The binder covers a patch of its target, a plasmid stabilization protein from the Parcubacteria group, made up of the N-terminal tip, the strand that follows it and parts of nearby helices. This surface mixes charged groups, nonpolar side chains and backbone available for hydrogen bonding. The binder is a nanobody (VHH), numbered sequentially along its chain. All structures and binding outcomes here come from computation, and none has been measured.

Target sequence: MRRLLTTPRFDRRLETFLKRHPELTATVHRAMTVLTGERYPANFRTHKLGGILKGCLGASISFEYRIVFVLSPGTICFIDIGTHDEVYR

Starting nanobody: EVQLQASGGGLVQAGGSLRLSCAASRSLSYSNIMGWYRQAPGKQRELVASIDGPLLTSYPDSVKGRFAISRDNAENTVYLQMNSLKPEDTAVYYCNTRNSRGEEFWGQGTQVTVSS

A model of the two together, with the target as the first chain:
Amino acid sequence: MRRLLTTPRFDRRLETFLKRHPELTATVHRAMTVLTGERYPANFRTHKLGGILKGCLGASISFEYRIVFVLSPGTICFIDIGTHDEVYR
Amino acid sequence: EVQLQASGGGLVQAGGSLRLSCAASRSLSYSNIMGWYRQAPGKQRELVASIDGPLLTSYPDSVKGRFAISRDNAENTVYLQMNSLKPEDTAVYYCNTRNSRGEEFWGQGTQVTVSS
């Protein structure tokens, strides 16, 4: 299991996201926890991002919503969460 | 600097349950590991529950299956549900947080007394 880290931006974005979508709290918590592991479910569609997000990975937490993170040896750092357009722009 | 305040202790009969609360003075990041510890008179402080991120929990064998830690970052609060309490669970219970830099912050304790 990787050590779970977050950025101050992610902390703010997550707080806002869960206030707007409280029904997704369990889904987001499970996704963050699973992403600390070694194997990712196929439905996350985890993939490398390009452009200004080069070095980051993106995963689907639902049809509309994405979570962005960086993997390093022994750690995962969560960067952003939101709609596809909000996080991949 | 975060300040933590543990509460919810008291006197309970063996076999009973208690729920402890740990209130934080500011929002807690999921990068902070939260923990509950206890210390009985004449004994060293020992970990009884930890939670890494939103859901990854750990317990020593002495309380596994009886105690459950949870966190609610919207309420800035960490909980310890204690079930099937035994007299040997009698102790002062403390909560703590450890940030991503390894710095630890401790709350004031709350007394739990389990009568036989």

At the start, the nanobody's CDR1 loop meets the target's strand at Arg3, Leu5 and Thr6, and its helices at Asp11, Leu14, His29 and Met32. CDR2 reaches the target's Met1, Arg3, His29 and Thr33. Each variant carries one swap in the nanobody and is compared with the baseline, the best design up to that point.

Q: What does I33Y, a branched side chain exchanged for an aromatic ring in CDR1, do to binding?

A: Predicted affinity is much lower. The binder's Ile33 packs against the target's Arg3, whose long side chain offers a nonpolar stretch below its charged tip. Tyrosine can pair well with arginine in other settings, but this variant cannot be placed on the target with confidence. The ring may be too large for the space.

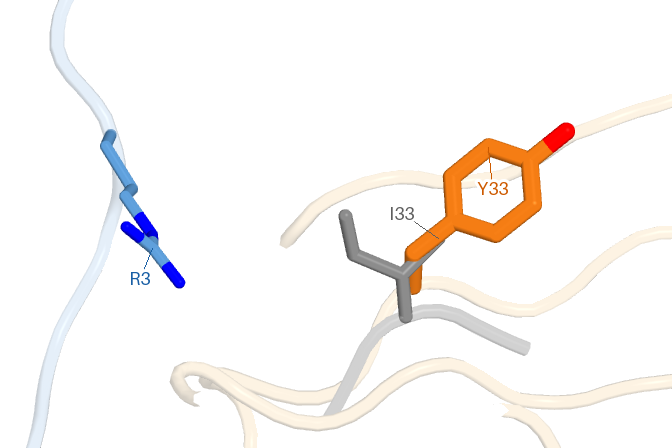
The I33Y swap beside the target's Arg3, with the old side chain in gray, the new one in orange and the target in blue. In every panel, a dashed line is a polar contact in that particular model; the description keeps to bonds found in a majority of the models.

Q: How does S29H, also in CDR1, compare with the baseline?

A: It is predicted to be very harmful. The binder's Ser29 hydrogen-bonds to the target's Thr6 and Asp11, bridging strand and helix. Histidine can form hydrogen bonds too, but its rigid ring probably cannot make them from the same position as a small hydroxyl. No reliable complex emerges.

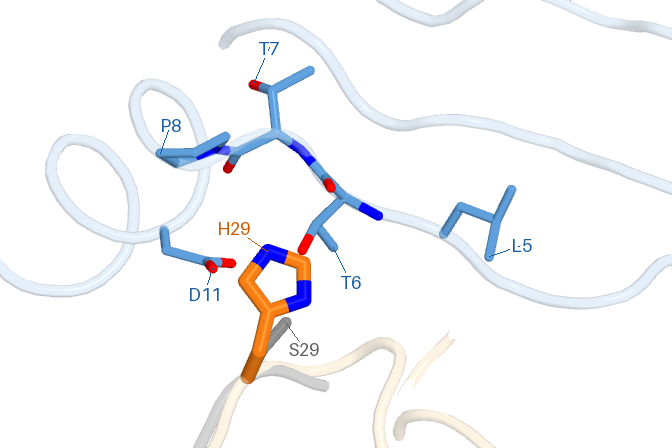
S29H shown with the target's Leu5, Thr6, Thr7, Pro8 and Asp11.

Q: What follows from S31Y, which enlarges another CDR1 serine?

A: The swap is predicted to weaken binding sharply. The binder's Ser31 lies against the target's Leu5 and makes a backbone hydrogen bond with Arg3. Such bonds need the chains to approach closely, and a tyrosine ring may hold them apart. The variant's own contacts are unknown because its placement is uncertain.

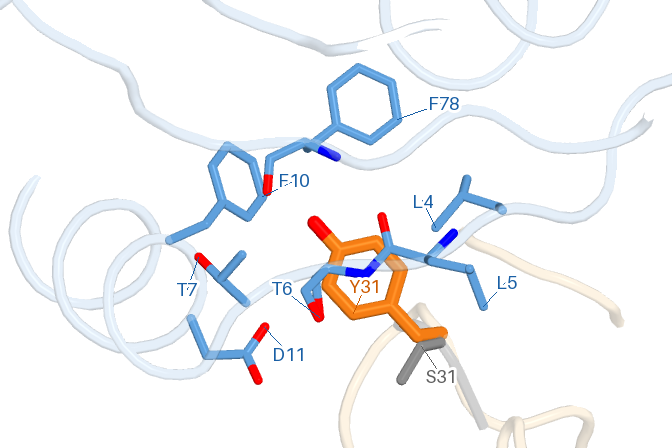
S31Y among the target's Leu4, Leu5, Thr6, Phe10 and Phe78.

Q: And S31W, with tryptophan at that position?

A: Here too, predicted affinity is far lower. Tryptophan offers a broad nonpolar face, which in principle could cover more of the target's Leu5 than serine does. That helps only if there is room, and the lack of a convincing binding arrangement suggests there is not.

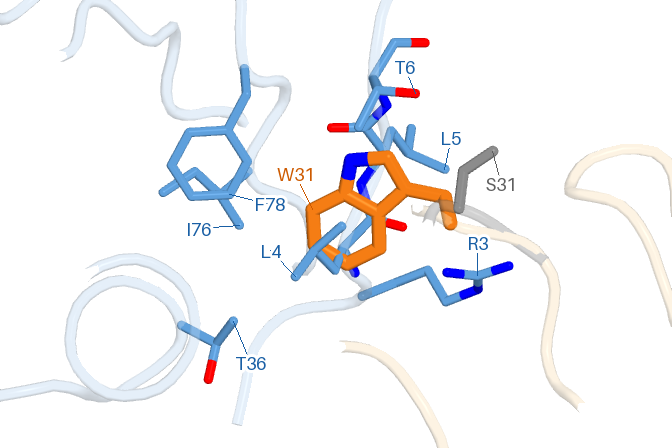
S31W near the target's Arg3, Leu5, Thr36, Ile76 and Phe78.

Q: In CDR2, what is the effect of removing a side chain with L55G?

A: The predicted harm is large. The binder's Leu55 rests on the helical residues His29 and Thr33 of the target. Glycine has nothing to put in its place and also makes the loop more flexible. Either effect could explain why the model no longer finds a dependable fit.

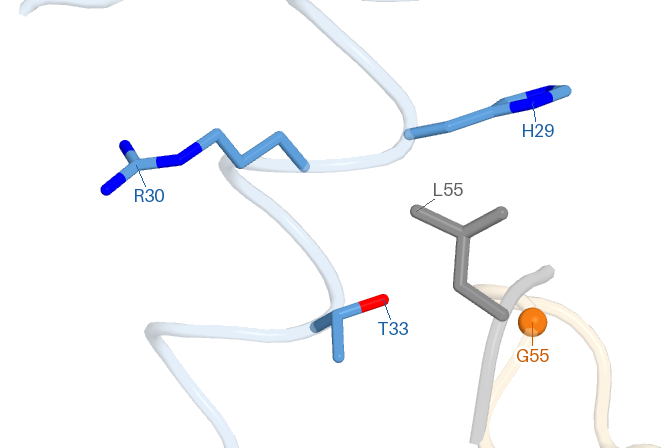
L55G facing the target's His29, Arg30 and Thr33.

Q: How does the design respond to S31M, a flexible side chain in CDR1?

A: Binding is predicted to weaken greatly. Methionine can bend around obstacles and is chemically a good match for the target's Leu5, yet the snug contact that serine makes with the strand gives way to an uncertain complex. The difficulty at this position seems to extend beyond rigid rings to size itself.

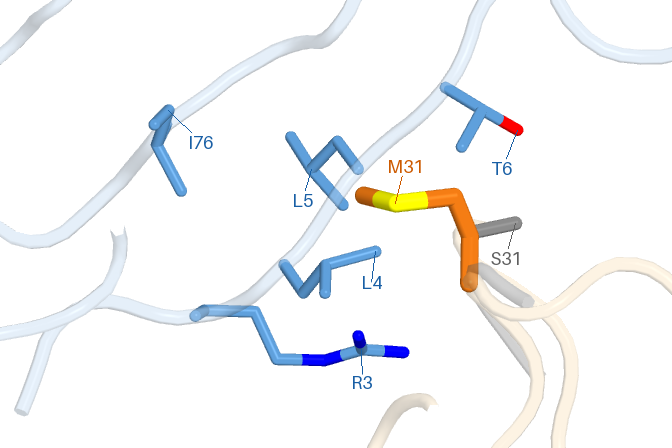
S31M with the target's Arg3, Leu4, Leu5, Thr6 and Ile76.

Q: What about S31F, an aromatic ring with no polar group?

A: This swap is also predicted to be very harmful, and it yields no trustworthy structure. Tyrosine, tryptophan, methionine and phenylalanine differ in shape and polarity, but all are much larger than serine. The simplest inference is that the binder needs a small residue here to stay close to the target's Arg3 and Leu5.

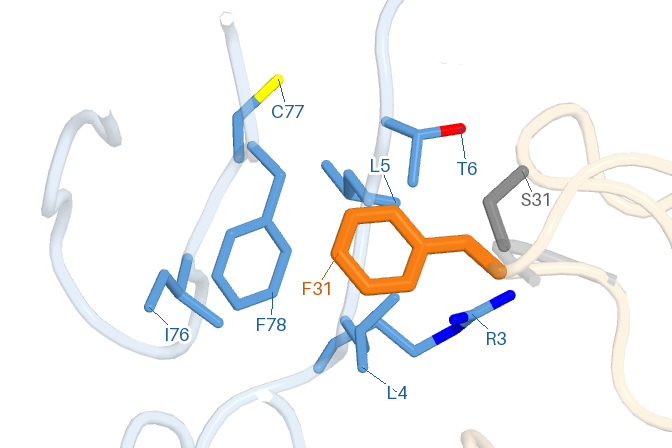
S31F beside the target's Arg3, Leu5, Ile76 and Phe78.

Q: Does Y30R, which brings a positive charge into CDR1, change the prediction?

A: Yes, predicted affinity is much lower. The binder's Tyr30 packs against the target's Leu14, His29 and Met32, and also hydrogen-bonds to His29. Arginine can donate hydrogen bonds, but it lacks the aromatic ring and would put a charge on a largely nonpolar patch. That mismatch may be why the variant has no well-defined position on the target.

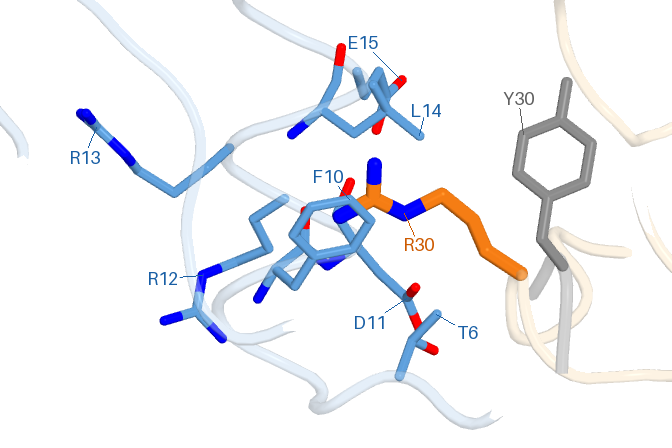
Y30R with the target's Phe10, Asp11, Leu14 and Glu15.

Q: How does lysine fare at the same site, in Y30K?

A: It is predicted to weaken binding severely, again without a credible complex. Lysine's thin, flexible chain is probably a poor substitute for a ring lying across the target's Leu14, His29 and Met32. The target's acidic Asp11 and Glu15 are nearby, but any attraction to them does not appear to compensate.

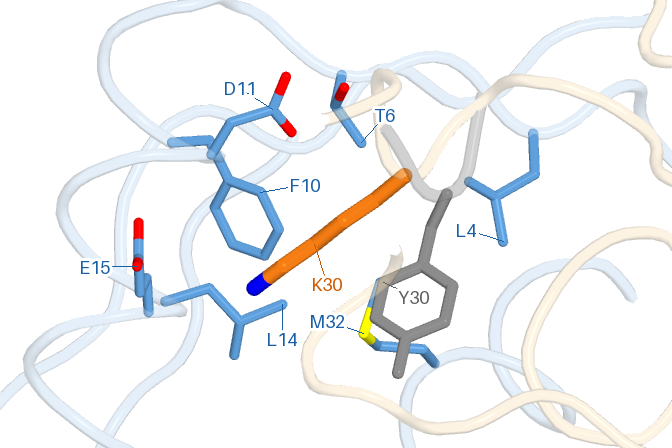
Y30K near the target's Asp11, Leu14, Glu15 and Met32.

Q: What happens with D52F, which turns an acidic CDR2 residue into an aromatic one?

A: Predicted affinity is far lower. The binder's Asp52 forms a salt bridge with the target's Arg3. Phenylalanine is bulky, and its side chain can form neither that bridge nor conventional hydrogen bonds. With no reliable structure for the variant, the effects of charge, polarity and size cannot be separated.

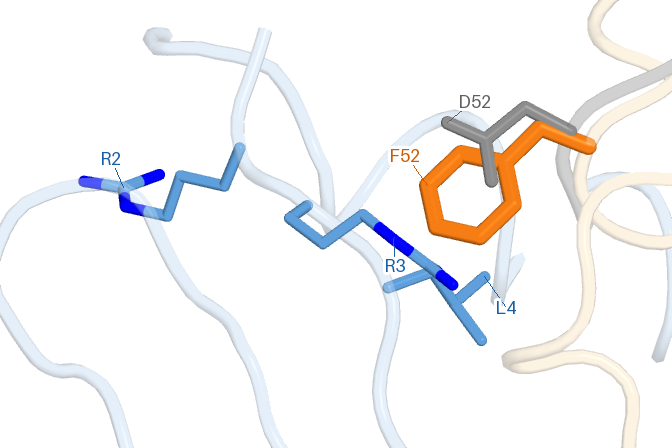
D52F alongside the target's Arg2, Arg3 and Leu4.

Q: What happens with L56S, which turns a nonpolar CDR2 residue into a small polar one?

A: It is predicted to be helpful, and the variant becomes the baseline. The binder's Leu56 packs on the target's Met1, whereas Ser56 only grazes Met1 and Thr33. Less contact does not in itself explain a gain. Possibly a small, water-friendly residue suits this spot by the end of the target's chain better than a leucine does.

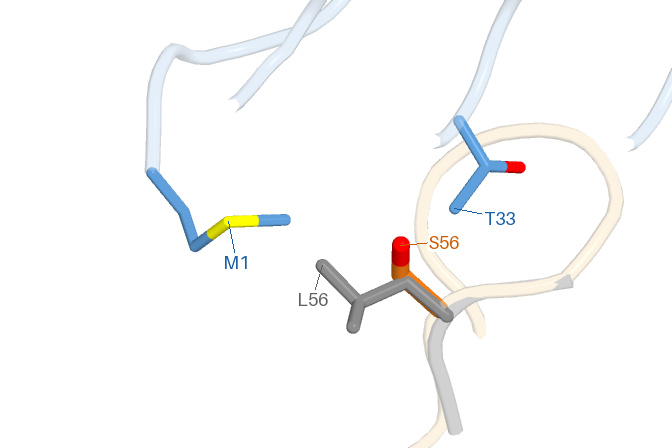
L56S next to the target's Met1 and Thr33.

Q: With Ser56 now in the binder, what does I33Y do?

A: As before, it is predicted to be very harmful. The packing of Ile33 on the target's Arg3 is traded for a complex that cannot be modelled with confidence. The same result on both backgrounds suggests a local problem with tyrosine that the CDR2 swap does not relieve.

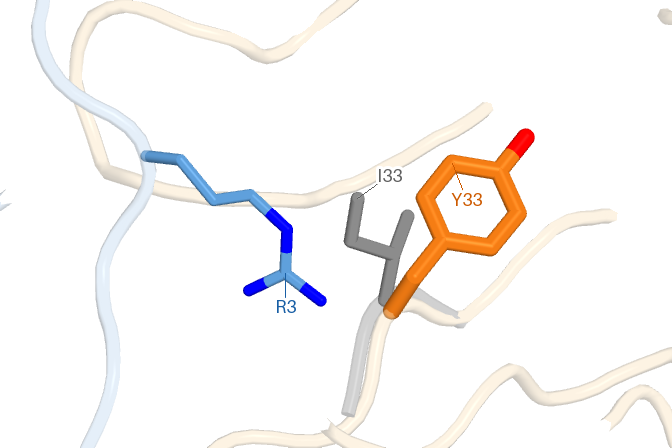
I33Y on the Ser56 background, with the target's Arg3.

Q: How does an acidic residue do at that position, in I33E?

A: The swap is predicted to weaken binding greatly. Glutamate might seem a natural partner for the target's Arg3, but no dependable arrangement results. Together with the tyrosine variants, this suggests that the site values the compact, nonpolar shape of isoleucine. An opposite charge nearby does not guarantee a salt bridge.

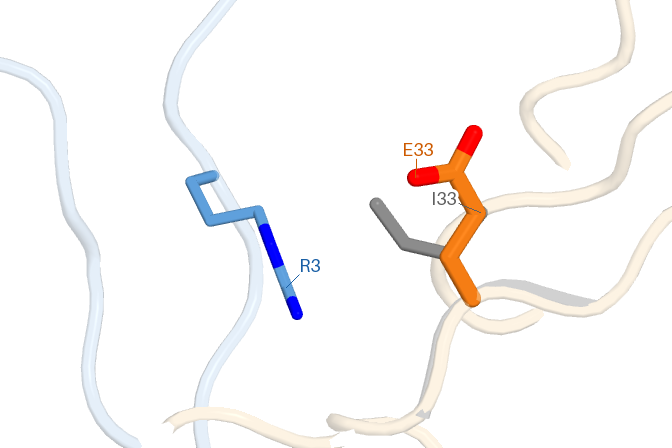
I33E opposite the target's Arg3.

Q: Where does S29R, in CDR1, leave the design?

A: Predicted affinity is lower, so the baseline stands. In place of serine's hydrogen bonds to the target's Thr6 and Asp11, Arg29 bonds to both the side chain and backbone of Thr6 and forms a salt bridge with Asp11. These contacts look favorable and do not account for the loss. Immobilizing a long side chain and stripping water from its charge may cost more than they return, and like histidine, arginine is much bulkier than serine.

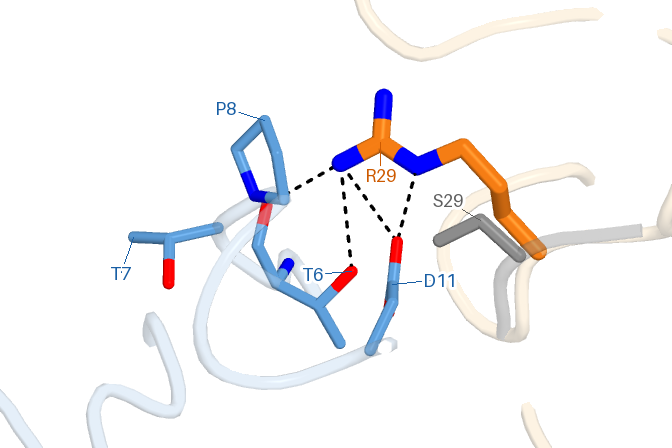
S29R with the target's Thr6, Thr7, Pro8 and Asp11.

Q: What comes of D52Q, a neutral amide in place of the CDR2 acid?

A: It is predicted to strengthen binding, and it joins L56S in the baseline. The salt bridge to the target's Arg3 is gone. Instead, Gln52 hydrogen-bonds to the backbone of the target's Arg2 and Leu4 and packs against Arg3 and Leu4. In CDR3, the binder's Asn99 also gains a backbone hydrogen bond with Arg3.

Glutamine reaches farther than aspartate, and its amide both donates and accepts hydrogen bonds, which suits the edge of a strand. Phenylalanine removes the charge too but cannot make these bonds, which may explain why the two swaps go opposite ways.

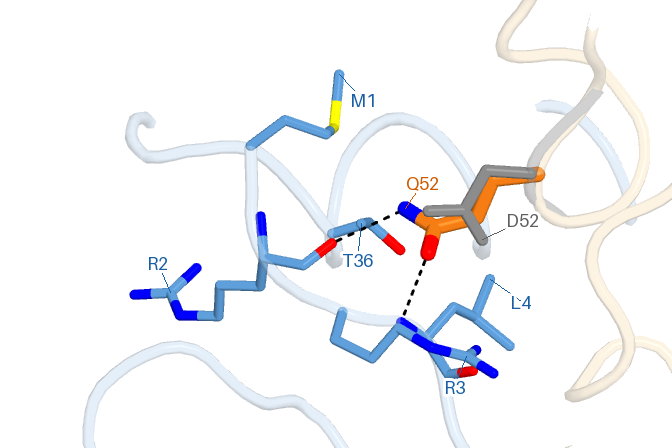
D52Q beside the target's Met1, Arg2, Arg3 and Leu4.

Q: Next door in CDR2, what is the result of G53R?

A: Predicted affinity is much lower. The binder's Gly53 only brushes the target's Leu4, but a residue with little contact is not necessarily free to change. Glycine leaves space and permits unusual backbone angles, here just ahead of Pro54. Arginine may crowd the target or distort the loop, though the variant's placement is too uncertain to tell which.

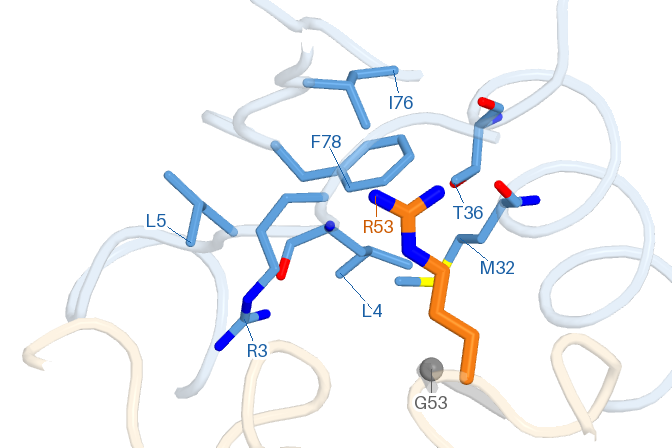
G53R among the target's Arg3, Leu4, Met32 and Thr36.

Q: In CDR3, what does R98K do?

A: It is predicted to be harmless, with no clear gain, so the baseline keeps Arg98. Both arginine and lysine make only marginal contact with the target's Arg3. A swap that preserves the charge at the fringe of the interface probably has little to disturb.

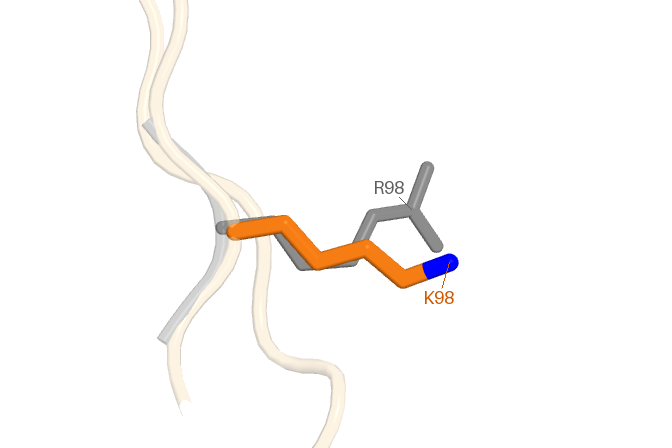
R98K in the binder, with no target residue close enough to be drawn.

Q: What is the effect of Y30I, an uncharged, branched replacement in CDR1?

A: Binding is predicted to weaken markedly, and the resulting complex is unreliable. Isoleucine is chemically compatible with the target's Leu14 and Met32, but it is shorter than tyrosine and its side chain cannot hydrogen-bond to His29. Since arginine and lysine also fare badly, the site appears to need some combination of tyrosine's flat ring, reach and hydroxyl.

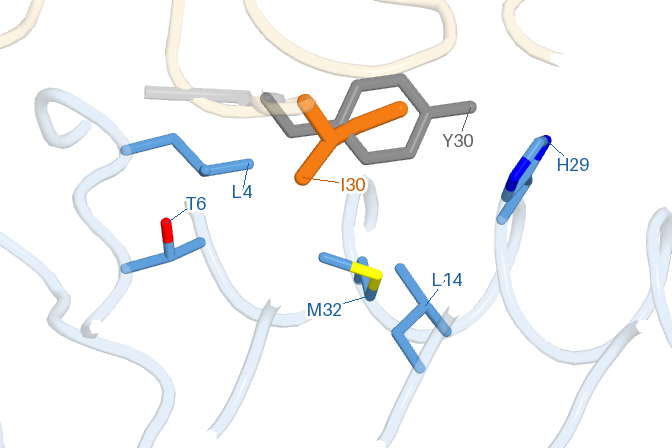
Y30I with the target's Leu4, Thr6, Leu14, His29 and Met32.

The best design overall carries D52Q/L56S. Its predicted affinity is far higher than that of the starting nanobody, and its interface is modelled with confidence.

Final nanobody: EVQLQASGGGLVQAGGSLRLSCAASRSLSYSNIMGWYRQAPGKQRELVASIQGPLSTSYPDSVKGRFAISRDNAENTVYLQMNSLKPEDTAVYYCNTRNSRGEEFWGQGTQVTVSS

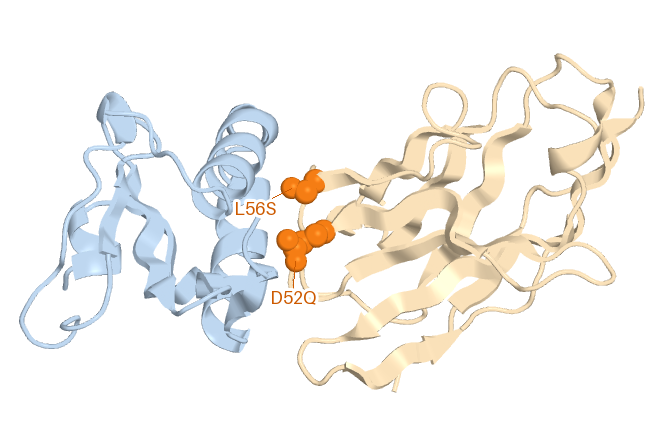
The whole final complex, with the target in pale blue, the binder in pale orange and the side chains that differ from the start as orange spheres.

Along the target's N-terminal strand, the predictions favor a close fit and hydrogen bonds to the backbone. The binder's Ser31 is small enough to lie against Leu5, its compact, nonpolar Ile33 packs on Arg3, and its Gln52 offers an amide to the backbone of Arg2 and Leu4, with support from Asn99 at Arg3. The small hydroxyl of the binder's Ser29 links the target's Thr6 and Asp11.

On the helices, the predictions favor tyrosine at binder position 30, covering the target's Leu14, His29 and Met32, and the nonpolar packing of Leu55 on His29 and Thr33. The binder's Pro54 also rests on His29, although no variant tests it. At the margins, serine is preferred to leucine at position 56, and either arginine or lysine serves at 98.

The predictions argue against bulk at binder positions 29, 31 and 53, the tested aromatic rings at 33 and 52, and the loss of Tyr30 or Leu55. They also discourage choosing a residue for charge pairing alone: acid at 33 and arginine at 29 both lower predicted affinity, while the best design gives up a salt bridge for neutral hydrogen bonds and packing.